# Shaping a minibinder against a tRNA-specific adenosine deaminase

The target is a tRNA-specific adenosine deaminase from Corynebacterium, a type of enzyme that converts adenosine to inosine in transfer RNA. Its site consists mostly of loops, bordered by short stretches of helix.

Target sequence: MTDNLTDNAGLTETDLGFLRRAIELSEESKQRGRHPFAALVVDADGVVLSAKGNNSMPPEGDPTQHAELTAAAEAATKRMLEELAGATLYTSAEPCVMCTGAVYWTGIGRIVYALSEKKLATLTGDDPENPTFDLPCREVAARGQRVIEIHGPALEDEAAAPHLGFWRPTEG

The starting binder has 84 residues: GRRYTAEEFEDLMRRAQAVIDRRDAHGEDSPEGKAAEKELAELYFQRREVFQAHDEYLRQTGHSEEARNSPLAQALRRYRHYAR

Computed backbone of the complex, before any changes:
């Protein structure tokens, strides 16, 4: 029996490839002057249904347009709920309660996230004016009436890189 | 750091909206849409500078009622859509 047969935290090479694409898209989002978050939805056959960055900052979009929410919403325009049961949302950062809810309501069966919310919080700083829920996506999903398969964190150092020096220049 | 006026921020938002309108009129995949997106990126870096400077000002004042109710703070609330 070889190490190639062990479950690598439930992630395949294909999963890691798509997760890296989400991380790359988060850097591209930063390069466009947006927050460094990105997500993509991939169906069971490996077809990318949607790829989204952050669209929550004025003047366009609205505060609910996190990368994960908009990616899930777009994917739902392209597939029936039953078909999305085999789809995966790949996201550069752990989805919040809102985005996990979007995955739930769209029927997407699987979440793979890179940067944990806990580690992200250490990078964004502790401004009380930027509160996050203290509610892991696994807890959100566990309260639903269907199973959402969740994997992560993974590739955290790669996923953190776009965030370094982005949120708070500490030295001017 | 630098402090910004409400008028400076509102002007930045108007300029960004004009660029968004051009991008959307031509389609984001068109050459004109791609050029507009590049211009928009520069405006969005400036926007981030305004938000960061204001957040620092709030921290420095202990989030005082005066700082939270300043003309810039009011302008930001009209446009403020924070995401992580």
């Amino acid at each position: 029996m070889t190490d190639n047969l062990t479950d690598n935290a439930g992630l395949t090479e294909t999963d890691l490839g798509f997760l890296r694409r989400a991380i790359e898209l988060s850097e591209e989002s930063k390069q466009r002057g947006r927050h460094p978050f990105a997500a993509l939805v991939v169906d069971a056959d490996g077809v990318v249904l949607s790829a989204k960055g952050n669209n929550s900052m004025p003047p366009e979009g609205d505060p609910t347009q996190h990368a994960e929410l908009t990616a899930a919403a777009e994917a739902a325009t392209k597939r029936m709920l039953e078909e999305l049961a085999g789809a995966t949302l790949y996201t550069s950062a752990e989805p919040c309660v809102m985005c996990t809810g979007a995955v739930y309501w769209t029927g997407i069966g699987r979440i793979v996230y890179a940067l944990s919310e806990k580690k992200l919080a250490t990078l964004t700083g502790d401004d009380p004016e930027n509160p996050t829920f203290d509610l892991p996506c696994r807890e959100v999903a566990a309260r639903g009436q269907r199973v959402i398969e969740i994997h992560g964190p993974a590739l955290e150092d790669e996923a953190a890189a776009p965030h370094l020096g982005f949120w708070r220049p500490t030295e001017g | 750091g630098r402090r910004y006026t409400a008028e400076e921020f509102e002007d930045l938002m108007r300029r960004a909206q004009a660029v968004i309108d051009r991008r959307d009129a031509h389609g984001e995949d068109s050459p004109e849409g791609k050029a507009a997106e590049k211009e928009l990126a520069e405006l969005y870096f400036q926007r981030r500078e305004v938000f960061q400077a204001h957040d620092e000002y709030l921290r420095q004042t202990g989030h005082s009622e005066e700082a939270r109710n300043s003309p810039l703070a009011q302008a930001l609330r009209r446009y403020r859509h924070y995401a992580r």

All structures and binding effects described here are computational predictions, not measurements. Every mutation is in the binder, and each mutant is compared with its parent, the best design so far.

## The binder's tail

The first mutant has valine in place of Ile20 and tyrosine in place of Arg84, and is predicted to bind about as strongly as the parent. In helix 1, valine keeps isoleucine's contact with target Glu60 but loses target Pro59. The terminal tyrosine gives up a salt bridge to target Glu117 and finds no lasting partner. Both losses seem affordable, and the parent stays.

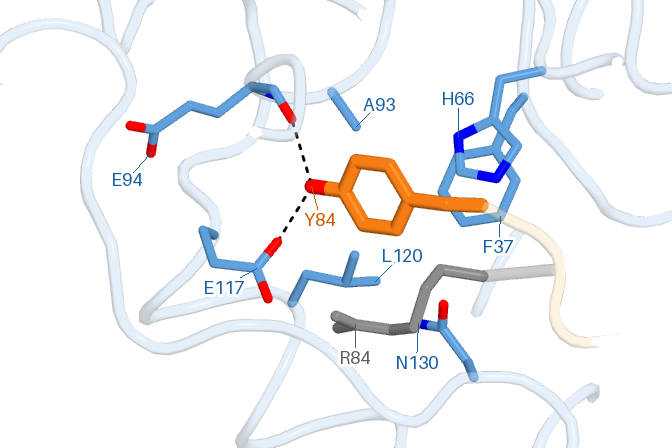
Tyrosine in place of Arg84 near target His66, Glu94 and Glu117, with the old side chain gray, the new one orange and the target's residues blue. Dashes in these pictures mark polar contacts in a single prediction; the discussion ignores those that don't recur across predictions.

Arginine in place of Ala83, with valine in place of Arg84, leaves predicted binding about unchanged. Alanine only grazes the target, whereas Arg83 hydrogen-bonds to the backbone of target Pro128 and rests against Glu129. Valine forfeits the bridge to target Glu117. Gain and loss may cancel, or both may be small; neither mutation is kept.

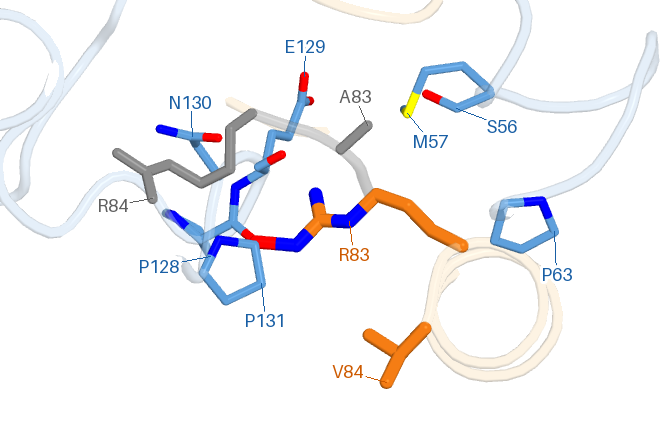
Arginine in place of Ala83 and valine in place of Arg84 near target Pro63, Pro128 and Glu129, with the old binder laid onto the new pose.

## Along helix 2

A mutant with asparagine in place of Arg23 and glutamate in place of Tyr44 probably binds far worse. In the parent, Arg23 of helix 1 forms a salt bridge with target Glu60. Tyr44 of helix 2 hydrogen-bonds to the same glutamate and lies against target Gly33, Arg34 and Pro59. The mutant cannot be placed reliably, but removing both partners of Glu60 and bringing a negative charge near it is a plausible cause.

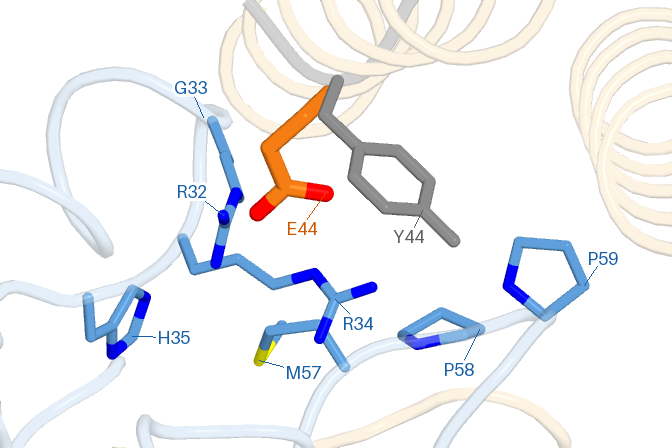
Glutamate in place of Tyr44, with target Gly33, Arg34 and Pro59.

Lysine in place of Glu37, with arginine in place of Gln52, is about neutral for predicted binding. Glu37 pairs with target Arg32 and Arg34, whereas lysine sets a like charge beside Arg32. Arg52 packs against target Arg168, which glutamine only brushes, despite their shared charge. The parent stays, but the salt bridges of Glu37 appear dispensable.

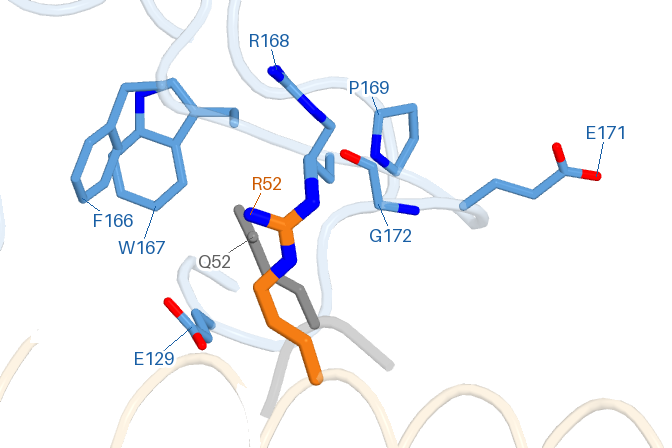
Arginine in place of Gln52, with target Phe166 and Arg168.

With tryptophan in place of Ala41 and methionine in place of Arg84, the binder is predicted to bind far less strongly. No dependable pose emerges. Since Arg84 has twice been replaced without evident cost, suspicion falls on position 41, where alanine sits against target Arg32 and a bulky indole may not fit.

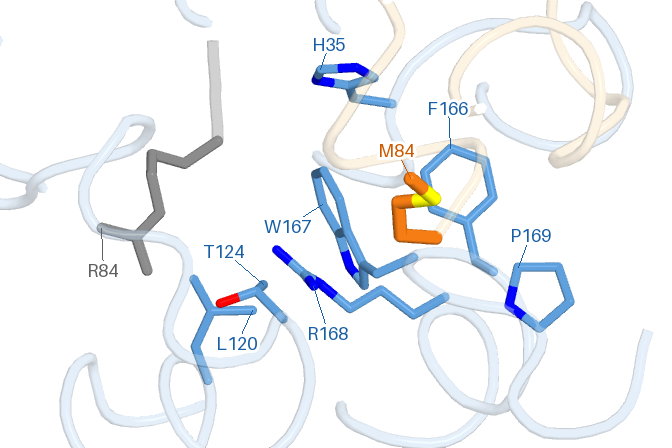
Methionine in place of Arg84 near target His35, Leu120 and Phe166, with the mutant laid onto the earlier design's pose.

Tyrosine in place of Phe51, with proline in place of Tyr82, is predicted to make a better binder. Phe51 packs against target Met57 and Pro58, while tyrosine retains only Met57. Proline loses Tyr82's glancing contacts with target Ser56 and Pro63, and binder Ile20 slips off target Pro59. The contacts do not explain the gain, although proline might stiffen the tail. Both mutations enter the new parent.

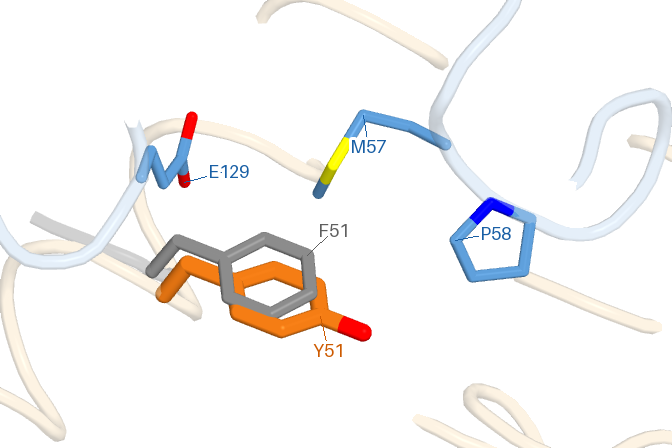
Tyrosine in place of Phe51, with target Met57, Pro58 and Glu129.

The mutant carrying valine in place of Glu37 and glutamate in place of Arg48 probably binds far worse, and its position on the target is uncertain. In the current parent, Glu37 pairs with target Arg34. Arg48 bridges to target Asp127 and Glu129, packs against Phe166 and hydrogen-bonds to its backbone. Given that lysine is tolerated at 37, the likelier cause is repulsion between the new Glu48 and the target's two carboxylates.

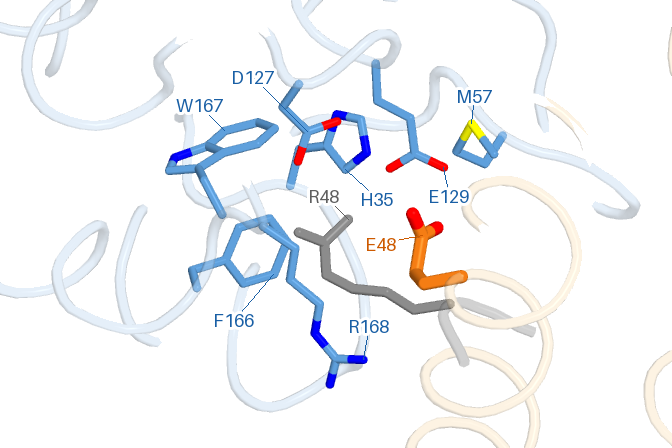
Glutamate in place of Arg48, with target Asp127, Glu129 and Phe166.

Valine in place of Arg23, with tryptophan in place of Tyr44, greatly hinders predicted binding. There is no trustworthy pose to inspect. Valine cannot form a salt bridge, and tryptophan, though aromatic, is larger than tyrosine and lacks its hydroxyl, so target Glu60 may again lose both partners.

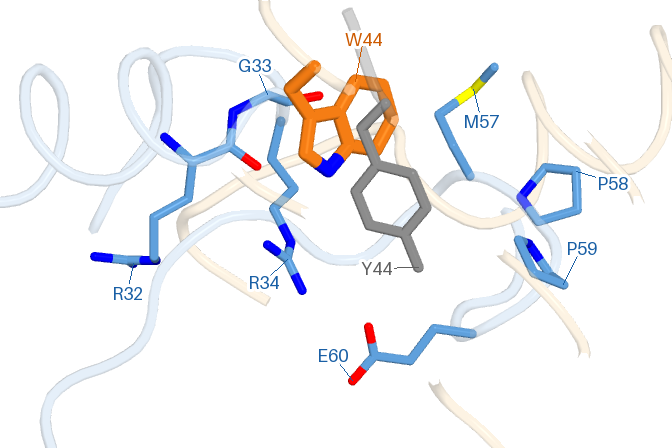
Tryptophan in place of Tyr44 near target Gly33, Arg34 and Glu60, with the mutant laid onto the earlier design's pose.

## Helix 1 and the rim of the site

With isoleucine in place of Met13 and lysine in place of Arg59, the binder is predicted to bind less strongly than the parent. Isoleucine preserves the packing against target Pro58 and Pro59. In helix 2, Arg59 rests on target Thr170, whereas lysine hydrogen-bonds to that residue's backbone and pairs with target Glu171. However, the binder shifts, and its Tyr44 loses the hydrogen bond to target Glu60, which may outweigh the new bonds at the rim.

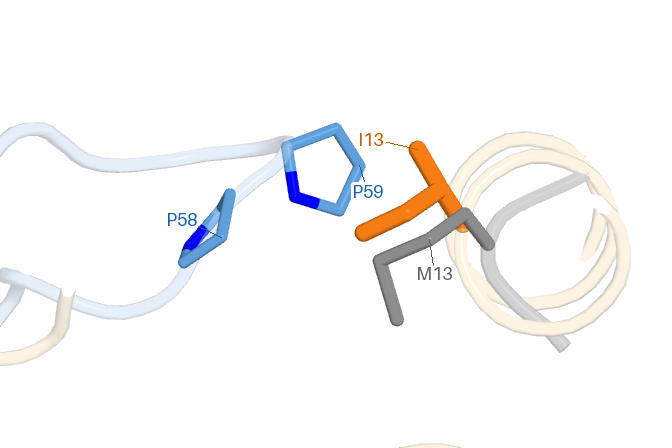
Isoleucine in place of Met13, with target Pro58 and Pro59.

Glutamine in place of Glu37, with leucine in place of Tyr44, is expected to give a far poorer binder. The modelled complex is too uncertain to read. Glutamine removes the charge that pairs with target Arg34, but even charge reversal is tolerated there. Leucine is the stronger suspect, since it offers neither a flat ring to the target's loops nor a hydroxyl to its Glu60.

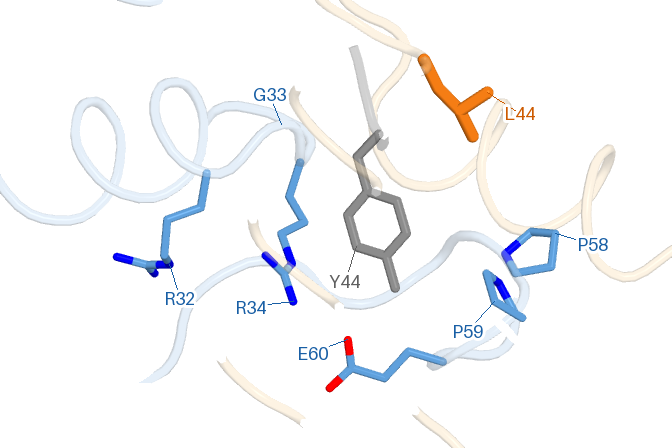
Leucine in place of Tyr44 near target Gly33, Arg34 and Glu60, with the mutant laid onto the earlier design's pose.

A mutant with leucine in place of Arg23 and glutamine in place of Arg80 probably binds far worse, and no pose can be assigned with confidence. Arg80, in the tail, only skims target Met57 and Pro63. Binder Tyr44 is retained this time, which suggests that Arg23's bridge to target Glu60 matters in its own right.

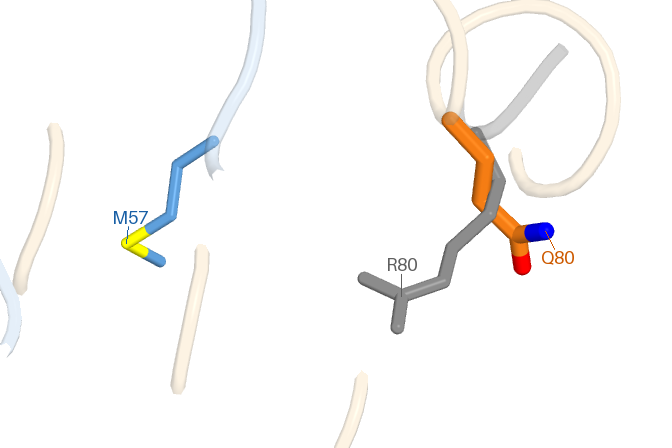
Glutamine in place of Arg80, with target Met57.

Isoleucine in place of both Ala16 and Arg48 has little effect on predicted binding. Ile16 packs against target Pro59 as alanine does. Ile48 gives up arginine's salt bridges and hydrogen bond but stays on target Phe166 and reaches Gly33. The binder shifts, its Gln52 taking over the bond to the backbone of target Phe166. A positive charge at 48 thus seems optional when packing remains. The parent is retained.

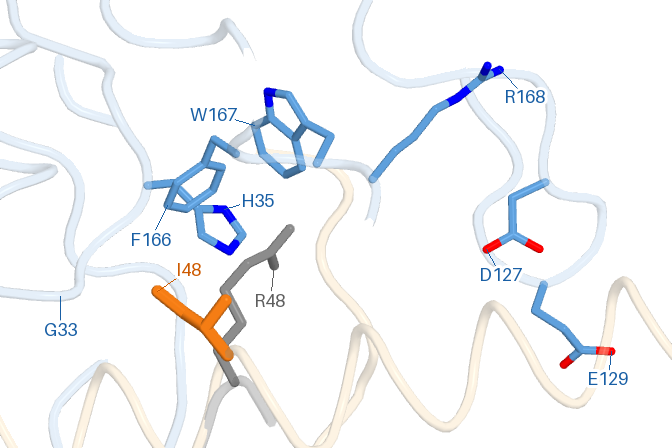
Isoleucine in place of Arg48, with target Gly33, Asp127, Glu129 and Phe166.

With tyrosine in place of Ile20 and threonine in place of Arg23, predicted binding is far weaker than the parent's. Tyrosine still packs against target Glu60, but the short threonine makes no steady contact. The binder moves, separating its Glu37 from target Arg34 and its Tyr44 from target Pro59. Loss of the bridge to Glu60 fits every mutant at position 23, though the larger Tyr20 may contribute.

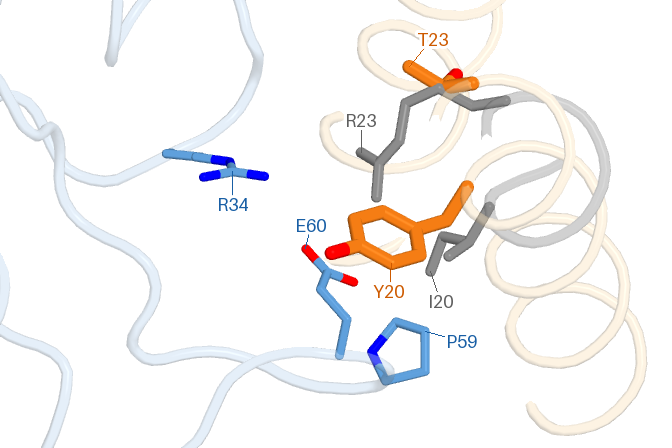
Tyrosine in place of Ile20 and threonine in place of Arg23, with target Arg34, Pro59 and Glu60.

## The helices against the target's loops

Glutamate in place of Ala16, with glutamine in place of Arg48, is predicted to leave a far poorer binder. The pose shifts, Glu16 only grazes target Pro58 and Pro59, and Gln48 loses arginine's salt bridges and its hold on target Phe166. Because isoleucines are tolerated at these two positions, lost nonpolar packing is a likelier explanation than lost charge.

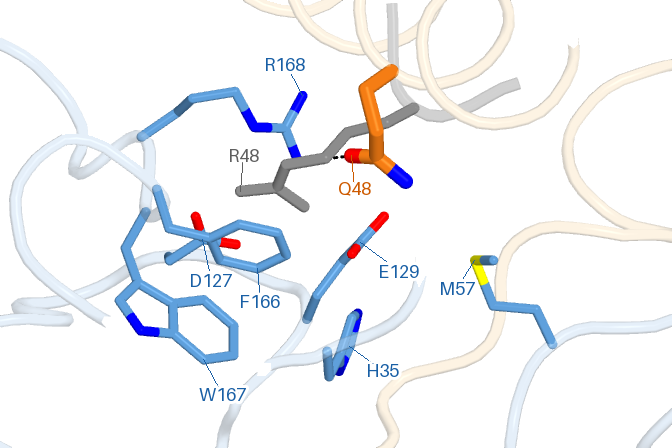
Glutamine in place of Arg48, with target Met57, Glu129, Phe166 and Arg168.

The mutant with leucine in place of Tyr44 and glutamate in place of Arg59 probably binds far worse. It yields no reliable pose. Glutamate may disturb the contact with target Thr170, but leucine at 44 has now accompanied a large drop with two different companions, again implicating the missing ring and hydroxyl.

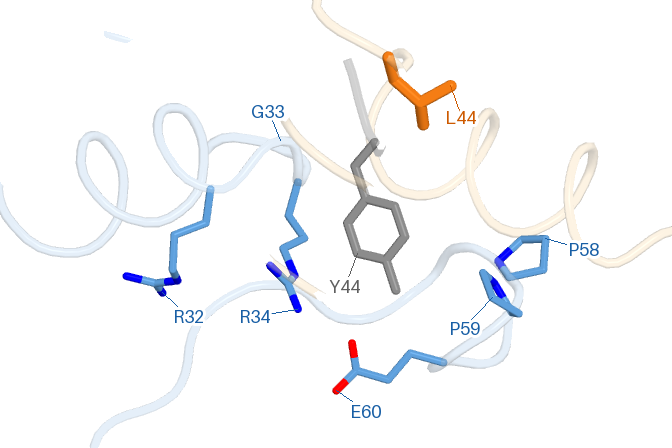
Leucine in place of Tyr44 near target Arg34, Pro59 and Glu60, with the mutant laid onto the earlier design's pose.

Aspartate in place of Leu40, with serine in place of Arg59, hinders predicted binding. Leu40 of helix 2 lightly touches target Arg34 and Glu60, and Arg59 lies on target Thr170; neither replacement keeps a steady contact. The binder shifts, bringing its Asp24 close to the like-charged target Glu60. Lost packing and this repulsion could both contribute.

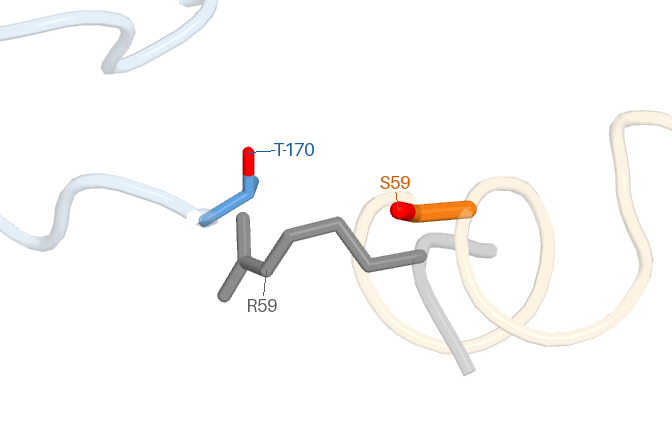
Serine in place of Arg59, with target Thr170.

With arginine in place of Phe45 and isoleucine in place of Arg47, the binder is predicted to bind far more strongly than the parent. Phe45 packs against target Gln31 and Gly33, whereas arginine hydrogen-bonds to the backbone of Gln31. Ile47 gives up arginine's bonds to the backbone of target Gly33 and Pro58 but stays on Met57. Binder Tyr44 moves from target Pro59 to Met57, and binder Ile20 regains Pro59. A nonpolar cluster around Met57 and a polar contact beside it may suit this surface better, though neither mutation is tested alone. Both are kept.

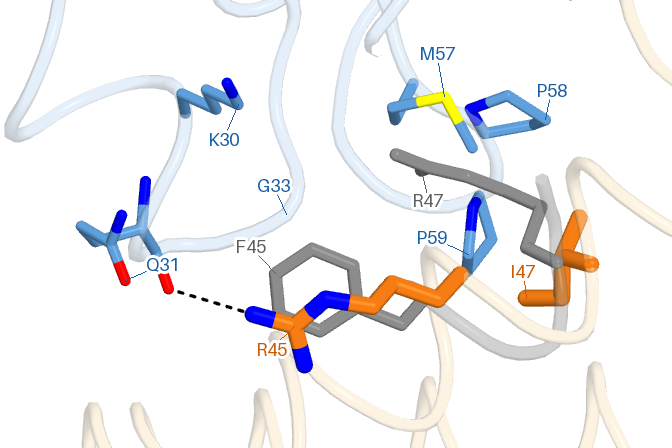
Isoleucine in place of Arg47 and arginine in place of Phe45, with target Gln31, Gly33, Met57 and Pro58.

## What the target wants

This last mutant is the best design overall. It carries Arg45, Ile47, Tyr51 and Pro82, has a confidently modelled interface and is predicted to bind far better than the starting binder.

Final sequence: GRRYTAEEFEDLMRRAQAVIDRRDAHGEDSPEGKAAEKELAELYRQIREVYQAHDEYLRQTGHSEEARNSPLAQALRRYRHPAR

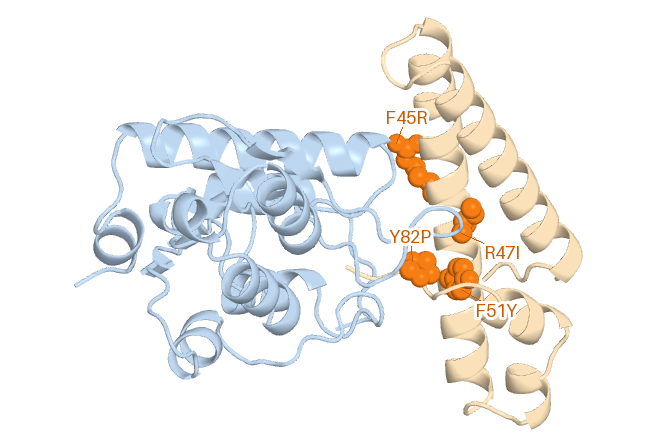
The final complex, with the target pale blue, the binder pale orange and the side chains that differ from the start as orange spheres.

The predictions favor a binder that holds target Glu60 with arginine at 23 and tyrosine at 44. Every mutant replacing either fares far worse, although each carries a second mutation. Around this pair, they favor nonpolar side chains at binder positions 13, 16, 20 and 47 to cover target Met57, Pro58 and Pro59.

Arg45 and Ile47 are favored together, as are Tyr51 and Pro82. Binder position 48 appears to need a side chain that packs against target Phe166, either arginine or isoleucine. Position 41 is best left small, and arginine remains the preferred residue at 59. The charges at binder positions 37 and 84 seem less important, although Arg84 is well engaged in the final model and is replaced only in earlier designs.

The predictions argue against bulk at 41, glutamate at 16, glutamate or glutamine at 48, and any mutation that leaves target Glu60 without its salt bridge or hydrogen bond.